Interviewer: The target is an IrrE N-terminal-like domain-containing protein from Bacillaceae: MLYIRQVEEIIKDTLLEHQLDINYEINNKLPAPMSYNVSTNTVNFNYLQINGYMSKIKVNEPEENIVKIILYHEIGYYLTFKKHKHDLRTLMYGEDEEIEELKSVIETNAWNYGRAFVPDHLLETYDLVREKDESLLQGLR

The starting design is an 81-residue minibinder: QKYLDKKLAFQLEPGNLDKIAKIVLEIGNSEEIKKILKEFFKNHKFSESEPAKNLKEQIEKPDYDKLIKAARKRIEKALSQ

This is the structural model for those sequences.
Amino acid sequence: MLYIRQVEEIIKDTLLEHQLDINYEINNKLPAPMSYNVSTNTVNFNYLQINGYMSKIKVNEPEENIVKIILYHEIGYYLTFKKHKHDLRTLMYGEDEEIEELKSVIETNAWNYGRAFVPDHLLETYDLVREKDESLLQGLR
Amino acid sequence: QKYLDKKLAFQLEPGNLDKIAKIVLEIGNSEEIKKILKEFFKNHKFSESEPAKNLKEQIEKPDYDKLIKAARKRIEKALSQ
Repeated sequence: MLYIRQVEEIIKDTLLEHQLDINYEINNKLPAPMSYNVSTNTVNFNYLQINGYMSKIKVNEPEENIVKIILYHEIGYYLTFKKHKHDLRTLMYGEDEEIEELKSVIETNAWNYGRAFVPDHLLETYDLVREKDESLLQGLR
Repeated sequence: QKYLDKKLAFQLEPGNLDKIAKIVLEIGNSEEIKKILKEFFKNHKFSESEPAKNLKEQIEKPDYDKLIKAARKRIEKALSQ
């Protein structure tokens, strides 16, 4: 189990290591482990949600590395919103099918872009976490 | 089956339709809602990052009628469940 300050330091150090100008902020009300806020360019994180997430995915990897993997996915959101002019109005007032299709594209891009940051020895774990995350989504039907 | 409760997420603000739906529920009057939304979008501070600039460009002139309609549609779905 990681303490909140350890999680914060992992996030800070990882963003600095990759020279990413992305803010980070604790949000104890966030209903997810992390969330990238497009308008503020900020990765929000919830320490309790991160620990709960790690318990659910149950990968055999040091917790510090799982936090990095979660963060690389959020960096992937930053990159897809930076590199693509997604039709964000679709998320505001599109039909349900259009919204779900765009969210699927954004999610796929996030995992794919985030993968570029993953050191070679964590790539297998990154792909496993992605697979387990997708299974969690299907299980929430 | 909806894709709900994804543990890893992203957020748009001020384009968060759930917040807009709350305003729509509380006010009810379309012209008053438009006034409130215009002020909300006008006063929102965007970062200078490329993602934030792109979002700002797309929502600086939103279609308020479509926003209100989408918010009401979501409220109607929620009430029918």

Where do they meet?

Designer: The binder's first helix pairs backbone to backbone with a target strand around Met34 and Tyr36. Its fourth helix and the preceding loop cover target Val38, Ser39, Phe81 and Leu88, and its fifth helix rests against target Tyr93. All structures and binding effects here are computed estimates, untested by experiment. Each step is compared with the baseline, the best design so far.

Interviewer: What does Leu67→Ala do in the binder's fifth helix?

Designer: Predicted binding is improved, and this becomes the baseline. Alanine touches target Tyr93 as leucine does, while binder Ala70 moves from Tyr93 to target Gly94 and Glu95, and binder Arg74 gains a hydrogen bond to the Gly94 backbone. A smaller side chain may let the helix settle better in this pose.

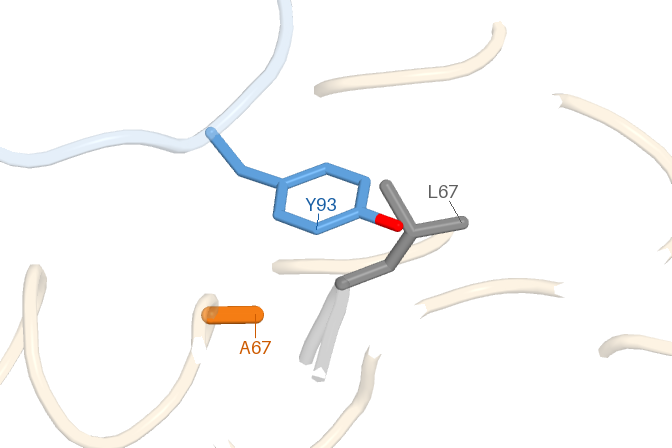
Leu67→Ala beside target Tyr93, with the old binder overlaid on the new pose, the old side chain gray, the new orange and target residues blue. Here and below, any dashes link polar atoms that lie close in one sampled model; some don't hold up in repeat predictions, and the text doesn't count them.

Interviewer: And Ala70→Leu, one turn along?

Designer: Predicted affinity is much lower, so alanine stays. Leucine lies against target Tyr93 instead of Gly94 and Glu95, and binder Arg74 loses both its hydrogen bond to Gly94 and a salt bridge with target Asp96. The added bulk probably displaces the helix.

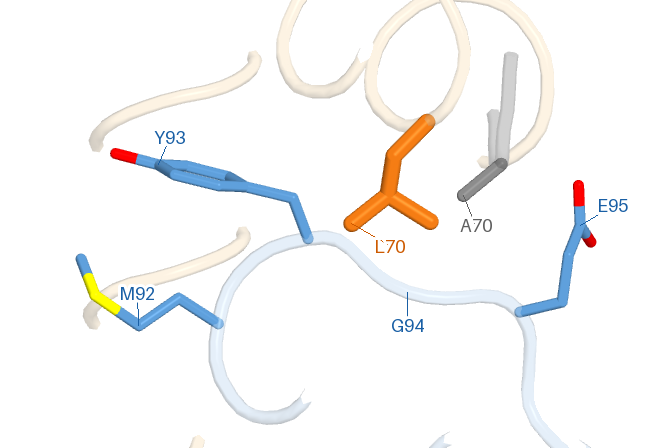
Ala70→Leu with target Met92, Tyr93, Gly94 and Glu95.

Interviewer: What about Phe10→Asn and Gln11→Met in the first helix, together with Ala67→Leu?

Designer: Predicted binding is reduced, and none is kept. The old residues at 10 and 11 only graze target Ser35 and Tyr36. In a shifted pose, Asn10 touches target Leu30 and hydrogen-bonds to Ser35, while Met11 reaches target Tyr77 and Phe81. Position 67 stays on target Tyr93, but binder Lys69 and Ala70 lose target Glu95. No single substitution can be blamed.

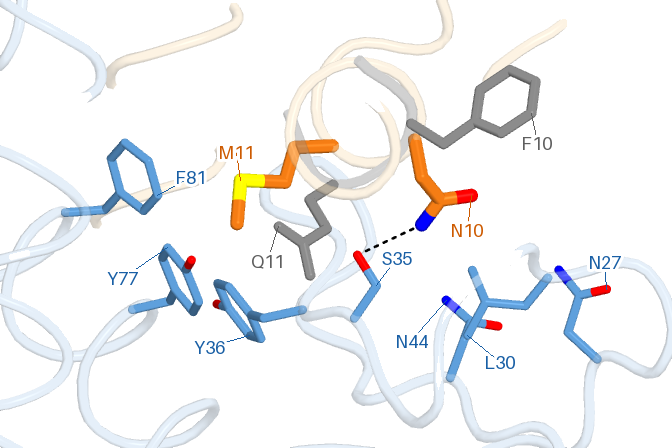
Gln11→Met and Phe10→Asn near target Leu30, Ser35, Tyr77 and Phe81, with the old binder overlaid on the new pose.

Interviewer: How does Leu55→Pro fare in the fourth helix?

Designer: Predicted affinity is far lower, and leucine stays. Leucine sits against target Val38, Ser39 and Leu88, whereas the proline variant cannot be placed reliably. Proline lacks the backbone hydrogen that helical bonding needs, so it may distort this helix.

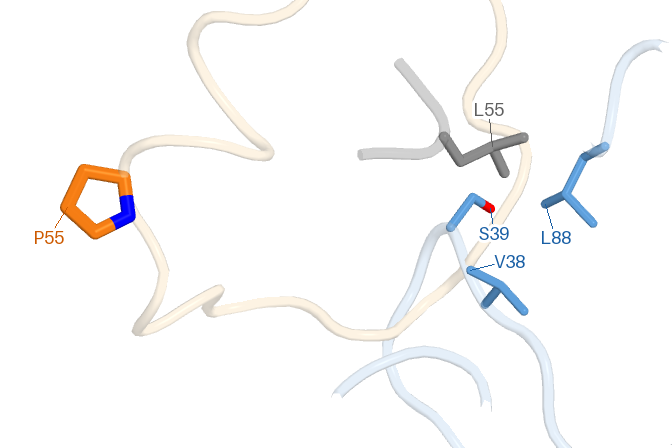
Leu55→Pro overlaid on the earlier pose, beside target Val38, Ser39 and Leu88.

Interviewer: What happens with Lys7→Met in the first helix, Ser49→Arg in a loop, and Ala67→Leu?

Designer: The set greatly reduces predicted binding and is dropped. As the pose changes, position 7 trades glancing contacts for target Leu30, and position 49 leaves target Asn41 for a salt bridge with target Asp21. Position 67 keeps target Tyr93, but binder Leu12 and Leu17 lose target Leu91 and Met92. The new charge pair may not repay that lost hydrophobic packing.

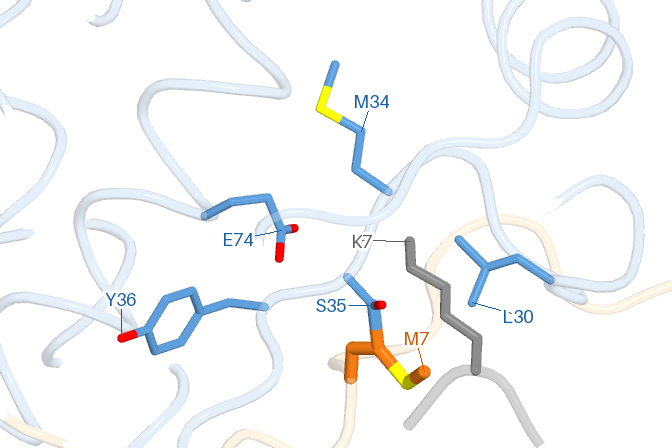
Lys7→Met near target Leu30, Ser35 and Glu74, with the old binder overlaid on the new pose.

Interviewer: And Leu55→Ile?

Designer: Predicted affinity is much lower, so Leu55 remains. Isoleucine keeps target Val38, Ser39 and Leu88 and even adds Phe81, although binder Lys69 loses its salt bridge with target Glu95. The contacts do not explain so large a drop. Branching next to the backbone may suit this helix poorly.

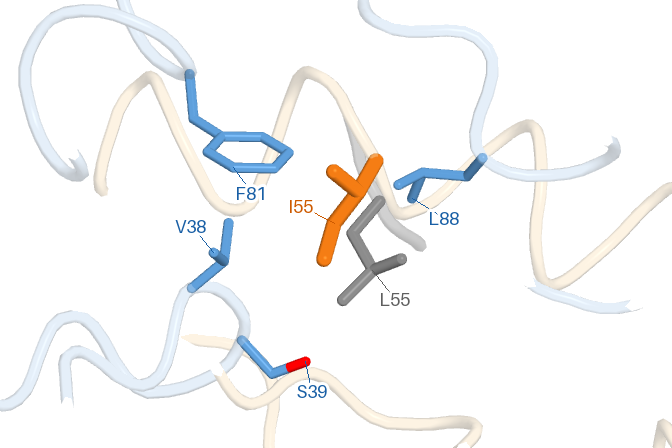
Leu55→Ile among target Val38, Ser39, Phe81 and Leu88.

Interviewer: What about Gln11→Met with two loop substitutions, Gly15→Met and Pro62→Val?

Designer: Predicted affinity is higher, and all three enter the baseline. The binder repositions, and Met11 lies against target Tyr77 and pairs its backbone with target Val38. Met15 reaches target Leu88, Arg89 and Met92, where glycine has no lasting contact. Val62 also meets Met92, whereas proline only brushes target Arg89 and Tyr93. Better coverage of this largely hydrophobic patch plausibly helps, but the credit belongs to the combination.

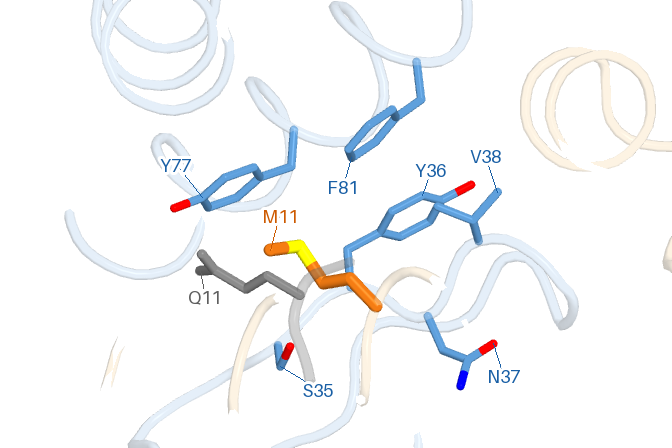
Gln11→Met near target Val38, Tyr77 and Phe81, with the old binder overlaid on the new pose.

Interviewer: How about Phe10→Tyr, with Ile20→Met in the second helix and Phe46→Ile in a loop?

Designer: Predicted binding is sharply reduced, and the baseline stands. Phe10 touches target Leu30, Ser35, Asn37 and Asn44, while tyrosine retains only Leu30 and a backbone hydrogen bond to Asn37. Position 20 stays on target Met92, but position 46 nearly loses target Ser39. Binder Met15 also leaves target Leu88 and Arg89. Tyrosine's hydroxyl may fit badly, though its effect is not isolated.

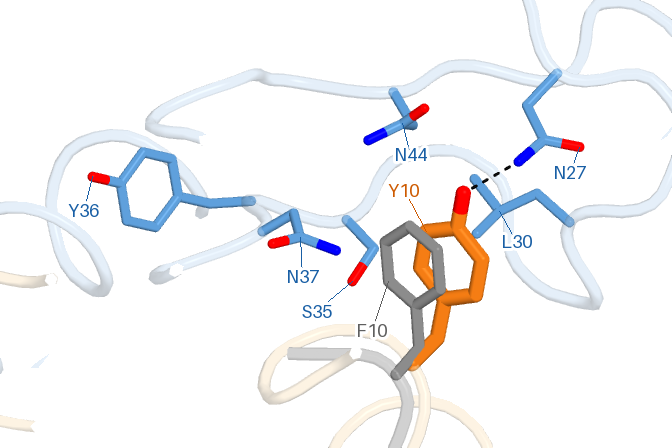
Phe10→Tyr beside target Leu30, Ser35, Asn37 and Asn44.

Interviewer: What does Asp63→Glu do, in the loop before the fifth helix?

Designer: Predicted binding is essentially unchanged, and aspartate stays. Glutamate gives up packing against target Tyr93, but its backbone still hydrogen-bonds to that residue. Keeping the bond and the charge may be enough.

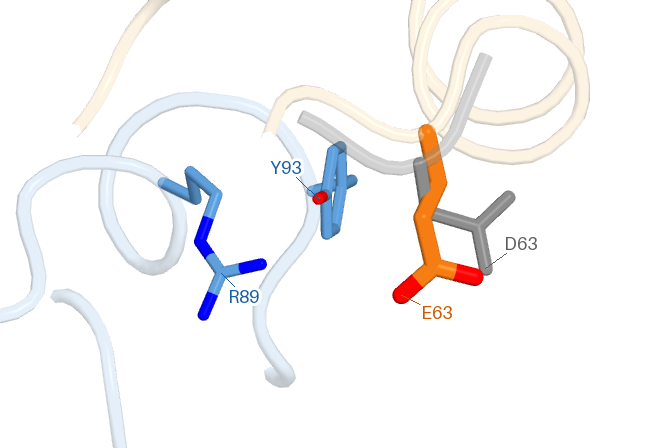
Asp63→Glu with target Arg89 and Tyr93.

Interviewer: And Met15→Val?

Designer: This step lowers predicted affinity and is not kept. Valine retains target Met92 but loses Leu88 and Arg89, and binder Gln58 and Lys61 lose hydrogen bonds to those same two residues. It is probably too short to span the patch.

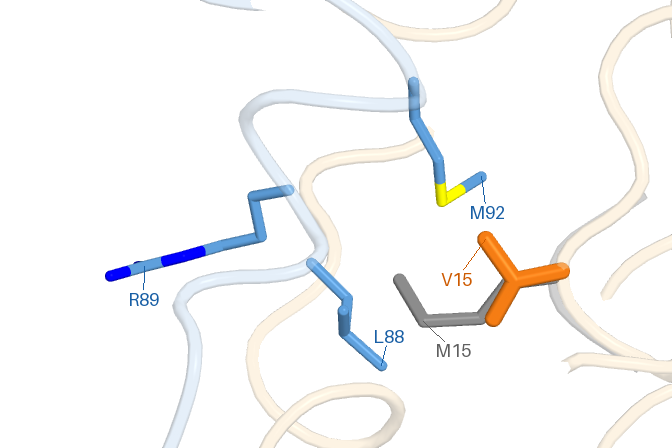
Met15→Val beside target Leu88, Arg89 and Met92.

Interviewer: What about Ala67→Leu on its own?

Designer: Predicted binding is improved, so the original leucine returns to the baseline. Both side chains touch target Met92 and Tyr93. Binder Gln58 gains a hydrogen bond to target Arg89, while binder Phe46 and Ala52 lose target Ser39. The contacts offer no clear explanation, but the reversal of the first step suggests that the preferred size depends on the pose, which has since shifted.

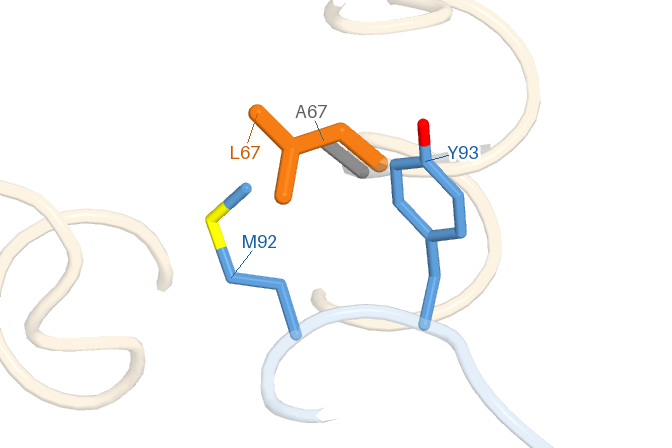
Ala67→Leu with target Met92 and Tyr93.

Interviewer: How does the loop substitution Asn29→Ser fare?

Designer: Predicted affinity is about the same, and the baseline keeps asparagine. Neither residue has a persistent contact with the target. Binder Gln1 loses a hydrogen bond to target Glu100, apparently at little cost.

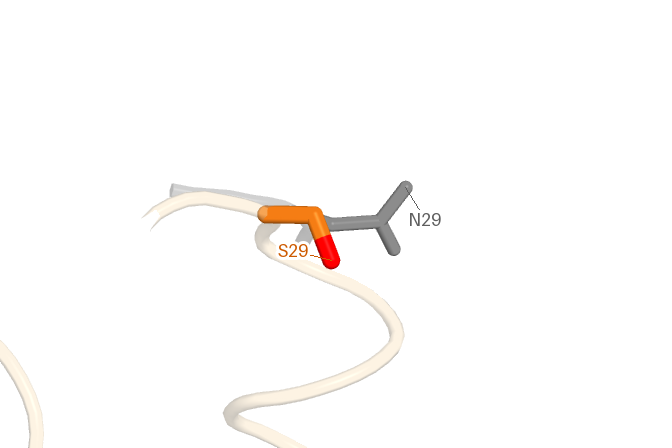
Asn29→Ser, with no target residue near enough to draw.

Interviewer: And Met15→Leu, with Ala21→Asp in the second helix?

Designer: The pair gives higher predicted affinity, and both carry forward. Leu15 holds target Leu88 and Met92 but releases Arg89, and position 21 has no steady target partner before or after. Binder Leu17 gains Met92, while binder Phe46 and Ala52 regain target Ser39. Leucine may seat its neighbors better, although an indirect contribution from Asp21 cannot be excluded.

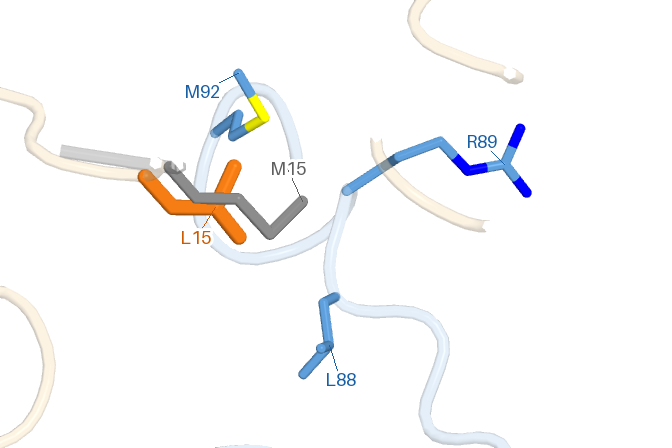
Met15→Leu beside target Leu88, Arg89 and Met92.

Interviewer: What does Arg74→Val do in the fifth helix?

Designer: Predicted binding is reduced, so arginine stays. It hydrogen-bonds to the backbone of target Met92, whereas valine makes no lasting contact. A short, nonpolar side chain cannot supply that bond, which likely accounts for the loss.

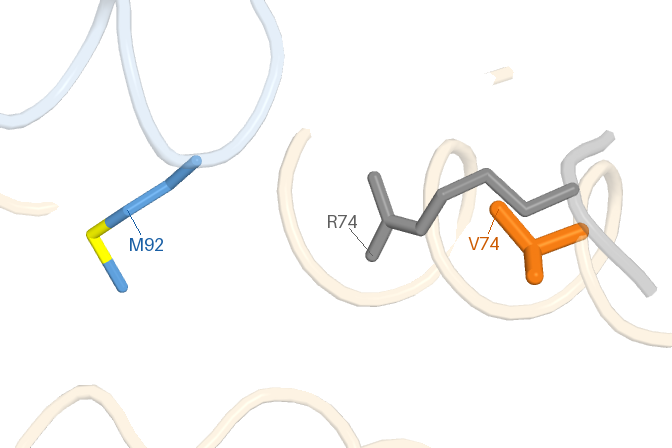
Arg74→Val near target Met92.

Interviewer: What about Lys61→His in the fourth helix?

Designer: Predicted affinity barely moves, and lysine is retained. Histidine loses the packing against target Arg89 but preserves the hydrogen bond from its own backbone, suggesting that the side-chain contact matters little.

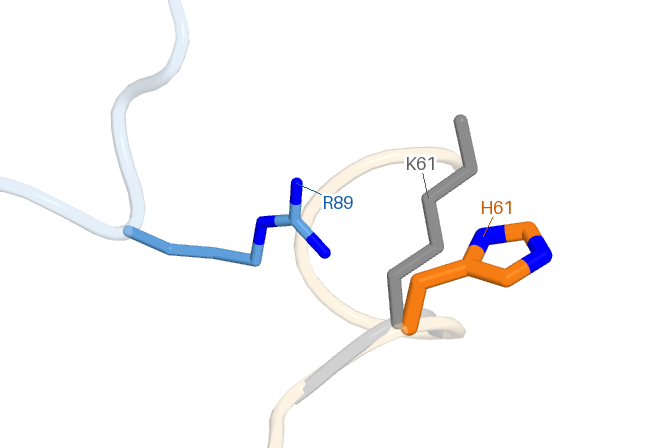
Lys61→His beside target Arg89.

Interviewer: And Asp63→Met?

Designer: Predicted affinity is far lower, and aspartate remains. The backbone hydrogen bond to target Tyr93 disappears, and methionine finds no stable partner. Farther away, binder Phe10 loses packing with target Ser35 and Asn37, and binder Leu12 loses target Leu88. Since glutamate is tolerated, an acidic side chain may help hold this loop in shape.

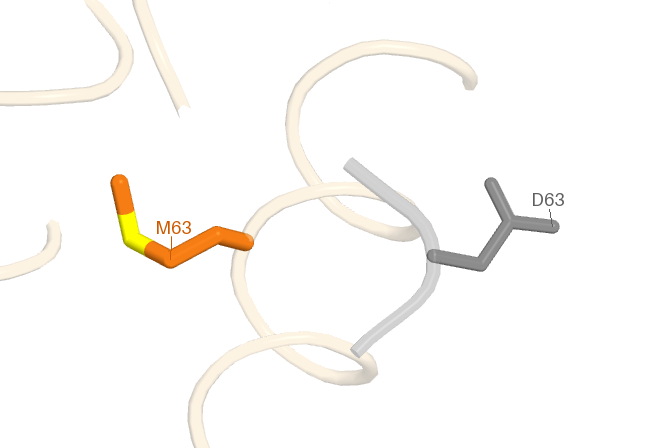
Asp63→Met, with the old binder overlaid on the new pose and no target residue near enough to draw.

Interviewer: How does Leu17→Met fare in the second helix?

Designer: It leaves predicted binding roughly unchanged and is not adopted. Both side chains rest against target Met92, which seems to accept either of these similarly sized hydrophobic groups.

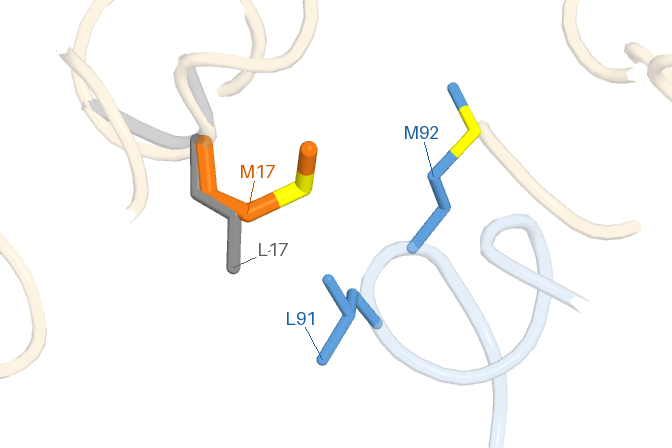
Leu17→Met with target Leu91 and Met92.

Interviewer: What about Leu12→His in the first helix?

Designer: Predicted affinity is lower, so leucine stays. Histidine keeps target Phe81 and Leu88 but loses Val38, and binder Phe10 loses packing against target Ser35, Asn37 and Asn44. A polar ring is probably a poor match for the nonpolar surroundings of position 12.

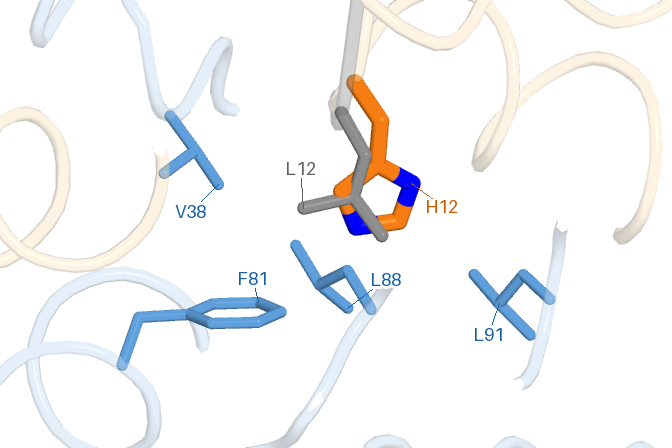
Leu12→His among target Val38, Phe81, Leu88 and Leu91.

Interviewer: Which design comes out best overall?

Designer: The one carrying Gln11→Met, Gly15→Leu, Ala21→Asp and Pro62→Val: QKYLDKKLAFMLEPLNLDKIDKIVLEIGNSEEIKKILKEFFKNHKFSESEPAKNLKEQIEKVDYDKLIKAARKRIEKALSQ

Its predicted affinity is much higher than the starting design's, and its interface is modeled with confidence.

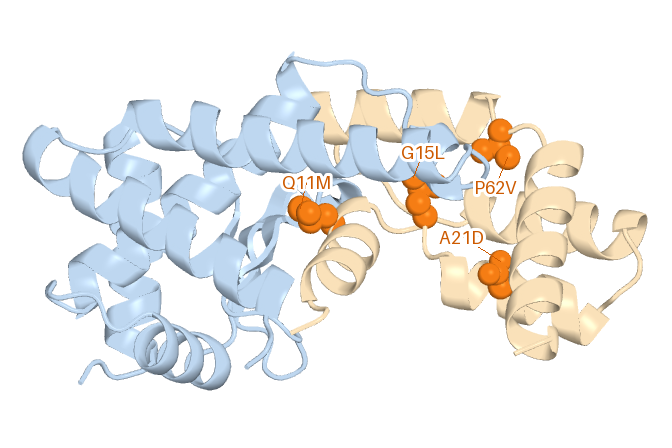
The final complex, with the target pale blue, the binder pale orange and side chains that differ from the start as orange spheres.

Interviewer: So what does this target want from a binder?

Designer: The predictions favor hydrophobic coverage of target Val38, Tyr77, Phe81, Leu88 and Met92. On the binder, that means leucine at 12 and 55, leucine or methionine at 15 and 17, and Met11 and Val62, whose support comes only from a combined step. Binder Phe10 covers the target's strand residues, and leucine is preferred to alanine at 67 in the final pose.

They also favor polar anchors around target Met92 and Tyr93, with arginine at binder position 74 and an acidic residue at 63. They argue against proline or isoleucine at 55, histidine at 12, valine at 15 or 74, methionine at 63 and, at least in the earlier pose, a bulky leucine at 70.